Designing a minibinder for a Lentzea Asp23 family protein

The surface this binder covers is a stretch of largely nonpolar helices, bordered by charged side chains, with a short strand and loops to one side. It belongs to an Asp23 family protein from Lentzea, annotated with a cell envelope-related function. All structures and effects on binding described here are computed rather than measured.

The target sequence, possibly a single domain, is: MAVTSDYVLPCGRDVEEVWEAIDLSDEHTRSCPHCAAVRESLLVLRAATDELVREEVEPPFDLVSRVMSAVRADVRRSDVVPLPGDGLARISTRAVAAVLRYAADGVDGVRARACRVEEAPESTVSDPVIEVELSIAITAGLVTHQAYDEVRRRVLAAASARIGVRLARLDLVVADVLEG

The starting binder has 67 residues, with two helices and three strands: MSDIELLARLVLKYESRGYVLEEVVEPSDGFVVLFRNPASDDPRRAPILVRIPRFVFREIRERRRRR

Modelled complex:
Amino acid sequence: MAVTSDYVLPCGRDVEEVWEAIDLSDEHTRSCPHCAAVRESLLVLRAATDELVREEVEPPFDLVSRVMSAVRADVRRSDVVPLPGDGLARISTRAVAAVLRYAADGVDGVRARACRVEEAPESTVSDPVIEVELSIAITAGLVTHQAYDEVRRRVLAAASARIGVRLARLDLVVADVLEG
Amino acid sequence: MSDIELLARLVLKYESRGYVLEEVVEPSDGFVVLFRNPASDDPRRAPILVRIPRFVFREIRERRRRR
Repeated sequence: MAVTSDYVLPCGRDVEEVWEAIDLSDEHTRSCPHCAAVRESLLVLRAATDELVREEVEPPFDLVSRVMSAVRADVRRSDVVPLPGDGLARISTRAVAAVLRYAADGVDGVRARACRVEEAPESTVSDPVIEVELSIAITAGLVTHQAYDEVRRRVLAAASARIGVRLARLDLVVADVLEG
Repeated sequence: MSDIELLARLVLKYESRGYVLEEVVEPSDGFVVLFRNPASDDPRRAPILVRIPRFVFREIRERRRRR
């Protein structure tokens, strides 16, 4: 029973398991796109924590104030989705869209354009679910089924592994064809 | 050292790597932080979303006490 983690990846691992085993290399972590995506973020976090542990210098006096101001941003917006957990925390759909666009940009010849994110009607605080319409531009000569499949795979992995929400529907639209 | 103070220090480490703080959310088990790199022409340096569970803050406090 994993009552201390509200973020379980589609592969069955939670983020705490990935963190605890971050230096281990087993067959699952090498081949799972969900674990790979979250591990990438956790490696940066671990590097930052290691530096902080050794740090002797006090931070600028206004740093805590800047962080607290960012926490309070957009609290009244209706364009948010719940994060896994106790259901009190929400993140803007704009932030979600940025993460998904970045995932799509990682595919050769693909440039993300518009990304619309909405909480799906079946979404709950314990099982957050989104609907996405993603417009992309593709370099001429690279418009293939493989490119589409790769975009879908990366966007799905980013939604689950980086954000913690399940993607119920992804409408992928080619909005432009770029000259190479 | 409080979790907020530790979070602020972690944010500073990300900022030193070129990231810009965009959004912070505080679920009961920690923080979720969005960073951007608006000065980068490299899409691979674009936004990251970082989940920082409470146990990470406890680990930092324990390790600092030991030093």

Each round makes one replacement in the binder and compares the result with the parent sequence, the best design up to that point.

Is the E23A version a better binder than the parent sequence? No, the two are predicted to be on par. Glu23, on the binder's first strand, hydrogen bonds to the backbone and side chain of target Ser92. Alanine loses these bonds and only grazes target Ala70 and Asp74. The bonds may be worth little because water can make similar ones. The parent sequence stays.

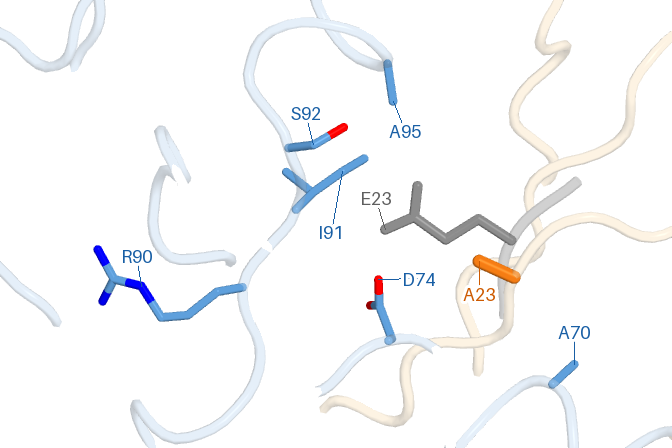
E23A near target Ala70, Asp74 and Ser92, with the old side chain gray, the new one orange and target residues blue. Each close-up shows one of several predicted models, with close polar atoms joined by dashes; only those that persist from model to model count as bonds in the text.

Is the binder worse after E23M? No, it is predicted to bind about the same. Methionine also gives up the Ser92 bonds and only brushes target Ala70 and Ile91, while binder Leu6 and Ala46 gain contacts elsewhere. Neither a small nor a long nonpolar side chain finds much to hold here, and Glu23 remains.

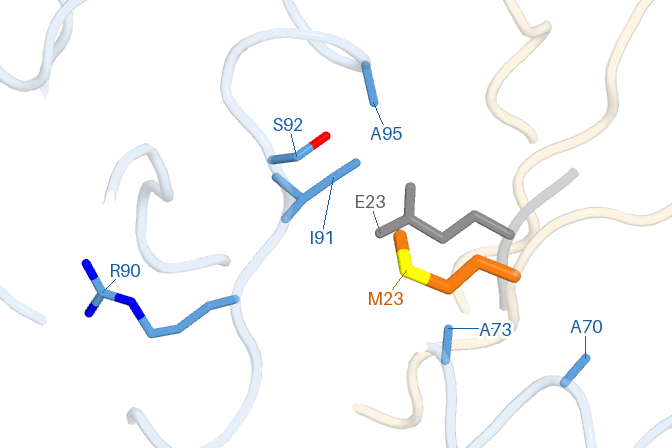
E23M near target Ala70, Ile91 and Ser92.

Does R63L help or harm binding? Neither, according to the prediction. Arg63, in the binder's second helix, forms a salt bridge with target Asp50 and rests against Val53. Leucine keeps only the Val53 contact, which suggests that the salt bridge is dispensable, although other contacts shift too. Arg63 stays.

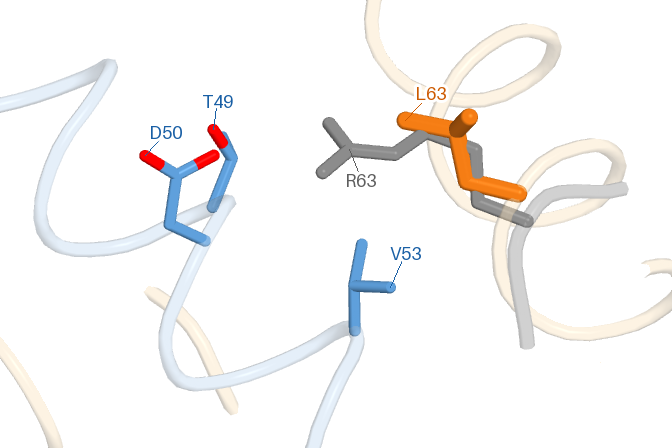
R63L beside target Asp50 and Val53.

Would ordering L10V give a better binder? No, an equivalent one is expected. Leu10, in the binder's first helix, nestles among target Leu45, Ala48, Thr49 and Leu52. The shorter valine only just reaches the two leucines. The contacts do not explain why this lost packing costs so little. Leu10 is retained.

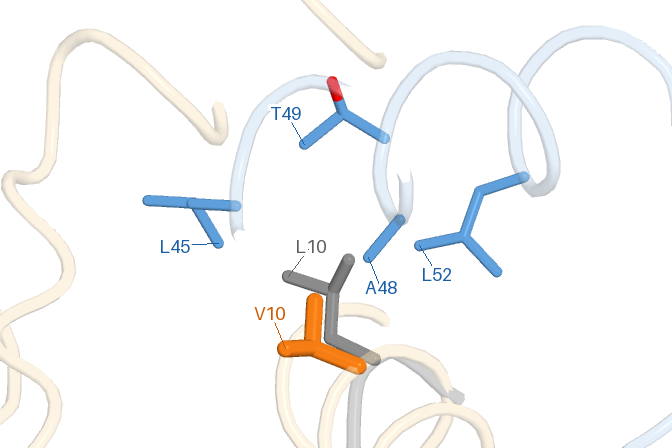
L10V among target Leu45, Ala48, Thr49 and Leu52.

How would R67K change engagement with the target? It leaves modelled engagement essentially unchanged. The binder's terminal arginine pairs with target Glu56, whereas lysine hydrogen bonds to the backbone of target Val53 and Arg54. At a chain end, one polar contact can plausibly stand in for another. The replacement is not kept.

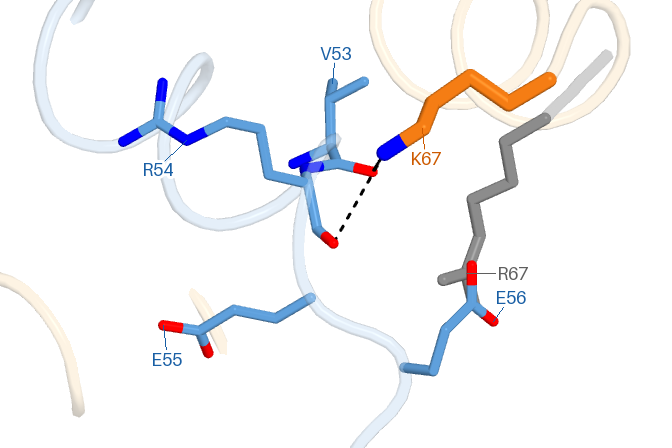
R67K near target Val53, Arg54 and Glu56.

Does R64I make a better binder than the parent sequence? No, they come out level in the prediction. Arg64, in the binder's second helix, hydrogen bonds to the backbone of target Leu52 and Glu55 and touches Val53. Isoleucine cannot make those bonds and only skims Leu52, so this polar contact also appears expendable. Arg64 stays.

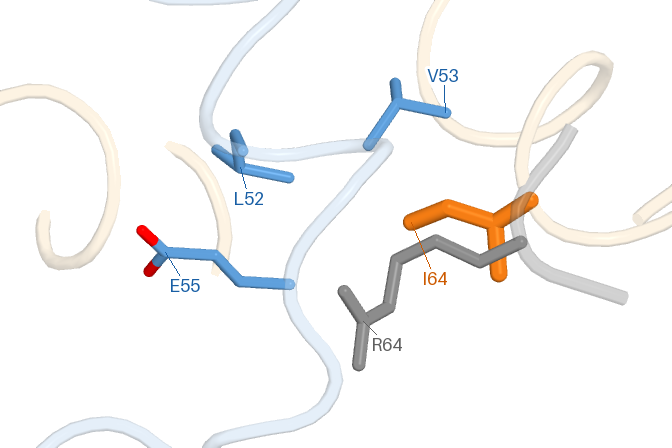
R64I near target Leu52, Val53 and Glu55.

Is the binder worse after K13Y? No, it is predicted to bind better. Lys13, in the binder's first helix, lies against target Ala48 and Glu51 and forms a salt bridge with Glu55. Tyrosine keeps the first two contacts and loses the bridge, and binder Arg9 loses its own bridge to Glu55. A broad, rigid ring probably covers this helix surface better than a flexible charged chain. K13Y enters the parent sequence.

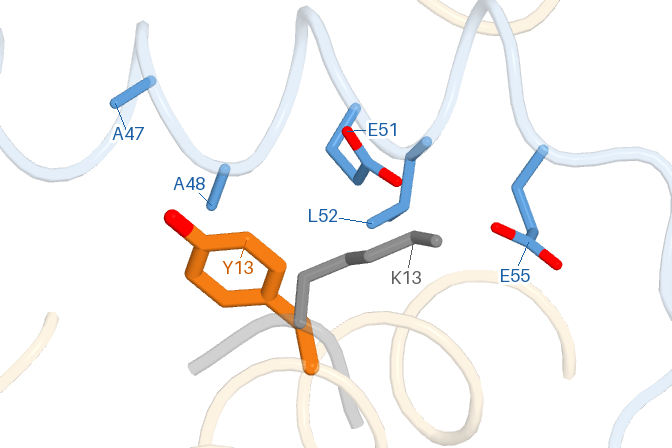
K13Y beside target Ala48, Glu51 and Glu55.

Does P43I help or harm binding? Neither, by the computed comparison. Pro43 sits in a binder loop and makes only glancing contact with target Tyr102, and isoleucine does the same. Nonpolar bulk presumably adds little when it hardly reaches the target. Pro43 remains.

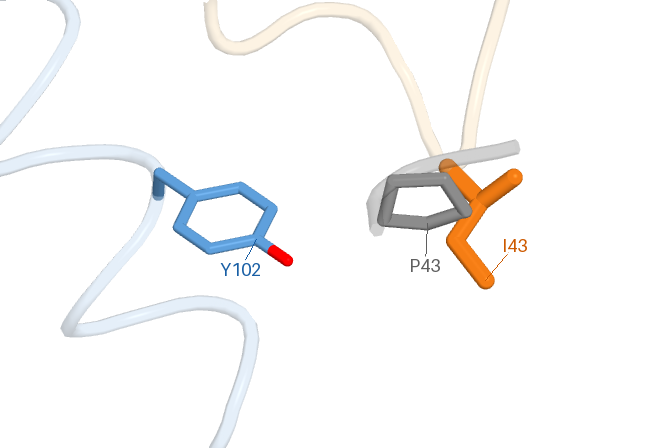
P43I near target Tyr102.

Would ordering V32W give a better binder? Yes, a better one is predicted. Val32, on the binder's second strand, touches only target Leu83. Tryptophan reaches Leu83, Ile91 and Ile163, apparently filling a hydrophobic space too large for valine. Elsewhere, binder Ser28 gains a backbone hydrogen bond to target Asp86, binder Leu34 meets target Arg94, and binder Arg51 shifts its hydrogen bond from the backbone of target Ile163 to that of Arg162. V32W joins K13Y in the parent sequence.

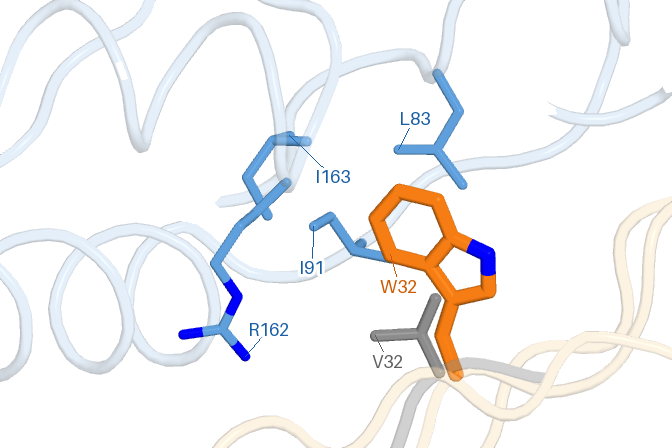
V32W among target Leu83, Ile91, Arg162 and Ile163.

How would I4F change engagement with the target? Predicted engagement stays about the same. Ile4, early in the binder's first helix, leans on target Met68, and phenylalanine extends that contact to Val71. Reaching further with an aromatic ring is thus no guarantee of a gain. Ile4 is retained.

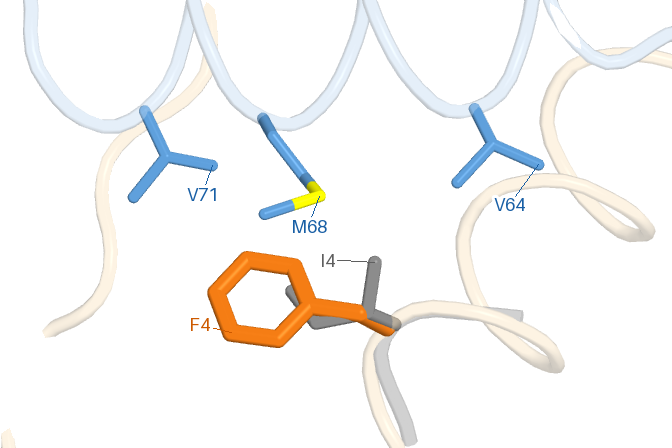
I4F beside target Met68 and Val71.

Is the E22D version better than the parent sequence? No, the prediction puts them on par. Glu22, on the binder's first strand, forms a salt bridge with target Arg94, and the shorter aspartate preserves it. Either acid seems to serve, and Glu22 stays.

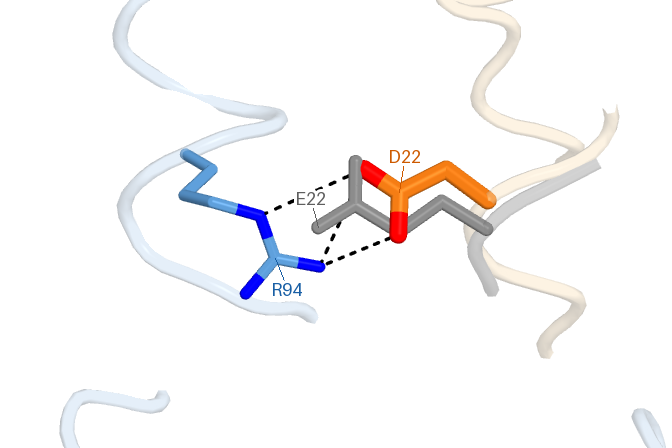
E22D beside target Arg94.

Is the binder worse after D29S? Yes, it is predicted to bind worse. Asp29, in the loop between the binder's first two strands, touches target Asp6, as does serine. Removing a like charge might seem helpful, but binder Ser28, Leu34 and Arg51 lose their links to target Asp86, Arg94 and Arg162. Aspartate may support a loop shape that these contacts need, and it is kept.

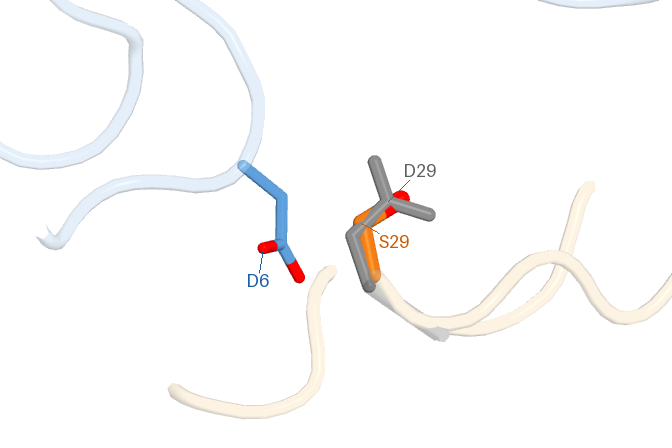
D29S beside target Asp6.

Does I48V help or harm binding? It harms predicted binding. Ile48, on the binder's third strand, only grazes target Ala98, and valine makes no lasting target contact. Binder Val25, Ser28 and Leu34 lose contacts, while binder Arg36 comes near the like-charged target Arg94. The effect is probably indirect, with isoleucine helping to position the binder's sheet. Ile48 remains.

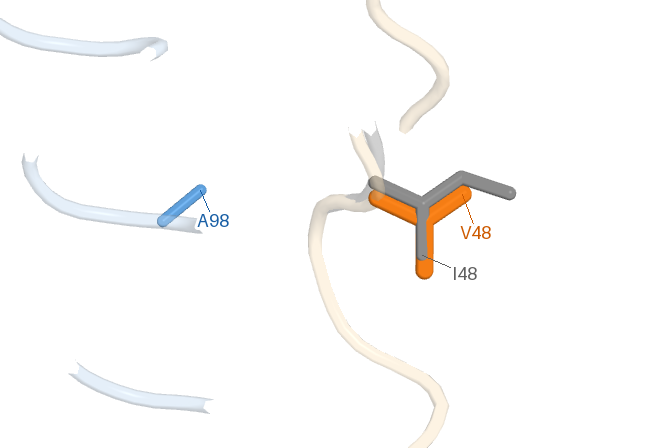
I48V near target Ala98.

Would ordering D29H give a better binder? No, a worse one is expected. Where aspartate simply touches target Asp6, histidine hydrogen bonds to it and engages Tyr7 too. However, the Ser28 and Leu34 contacts disappear again, along with a backbone hydrogen bond from binder Leu49 to target Arg162. As with serine, the cost seems to lie in disturbing the surrounding interface. Asp29 stays.

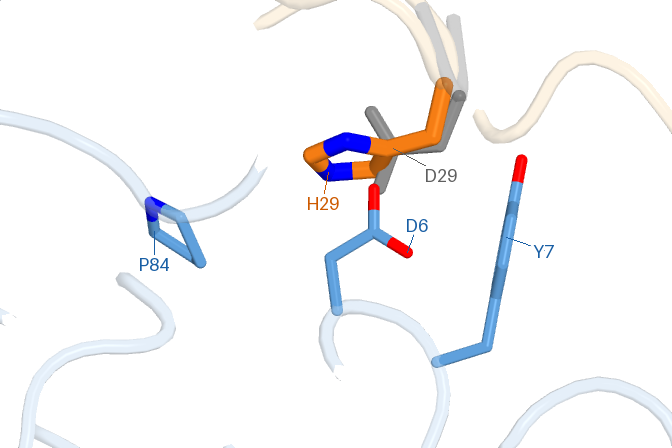
D29H beside target Asp6 and Tyr7.

How would S28E change engagement with the target? It weakens modelled engagement. Ser28, in the same binder loop, hydrogen bonds through its backbone to target Asp86. Glutamate loses that bond and puts a negative charge close to Asp86, which likely repels it. Binder Asp29 and Leu34 also lose contacts. Ser28 is kept.

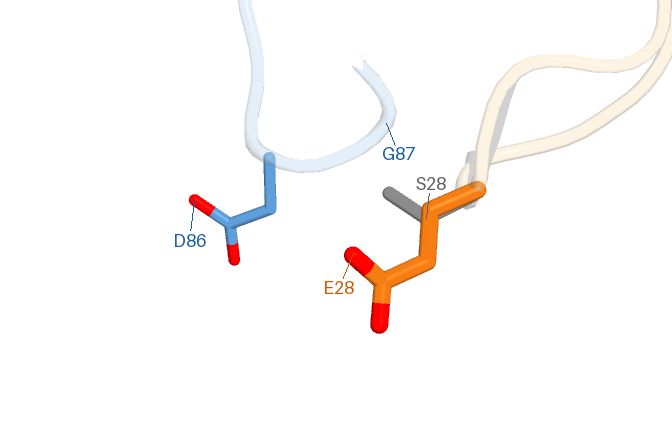
S28E near target Asp86 and Gly87.

The best design overall carries K13Y and V32W. It has a confidently modelled interface and is predicted to bind far better than the start: MSDIELLARLVLYYESRGYVLEEVVEPSDGFWVLFRNPASDDPRRAPILVRIPRFVFREIRERRRRR

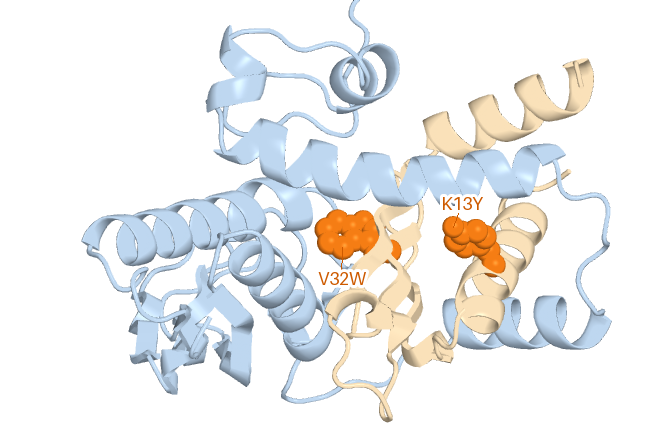
The final complex, with the target pale blue, the binder pale orange and the changed side chains Tyr13 and Trp32 as orange spheres.

The predictions favor aromatic side chains at two binder positions: tyrosine at 13, over target Ala48, Glu51 and Leu52, and tryptophan at 32, against target Leu83, Ile91 and Ile163. Nonpolar binder residues such as Leu7, Val11, Val24, Ile52, Phe55 and Ile60 supply much of the remaining modelled contact, though they were not varied. Binder positions 4, 10, 22, 23, 43, 63, 64 and 67 tolerate the replacements tried, even when a salt bridge or hydrogen bond is lost.

The predictions also favor keeping the binder's Ser28, Asp29 and Ile48. They argue against placing an acid beside target Asp86, shortening the side chain at position 48, or disturbing the loop and sheet, since every replacement predicted to weaken binding loses both the Ser28 bond to target Asp86 and the Leu34 contact with target Arg94.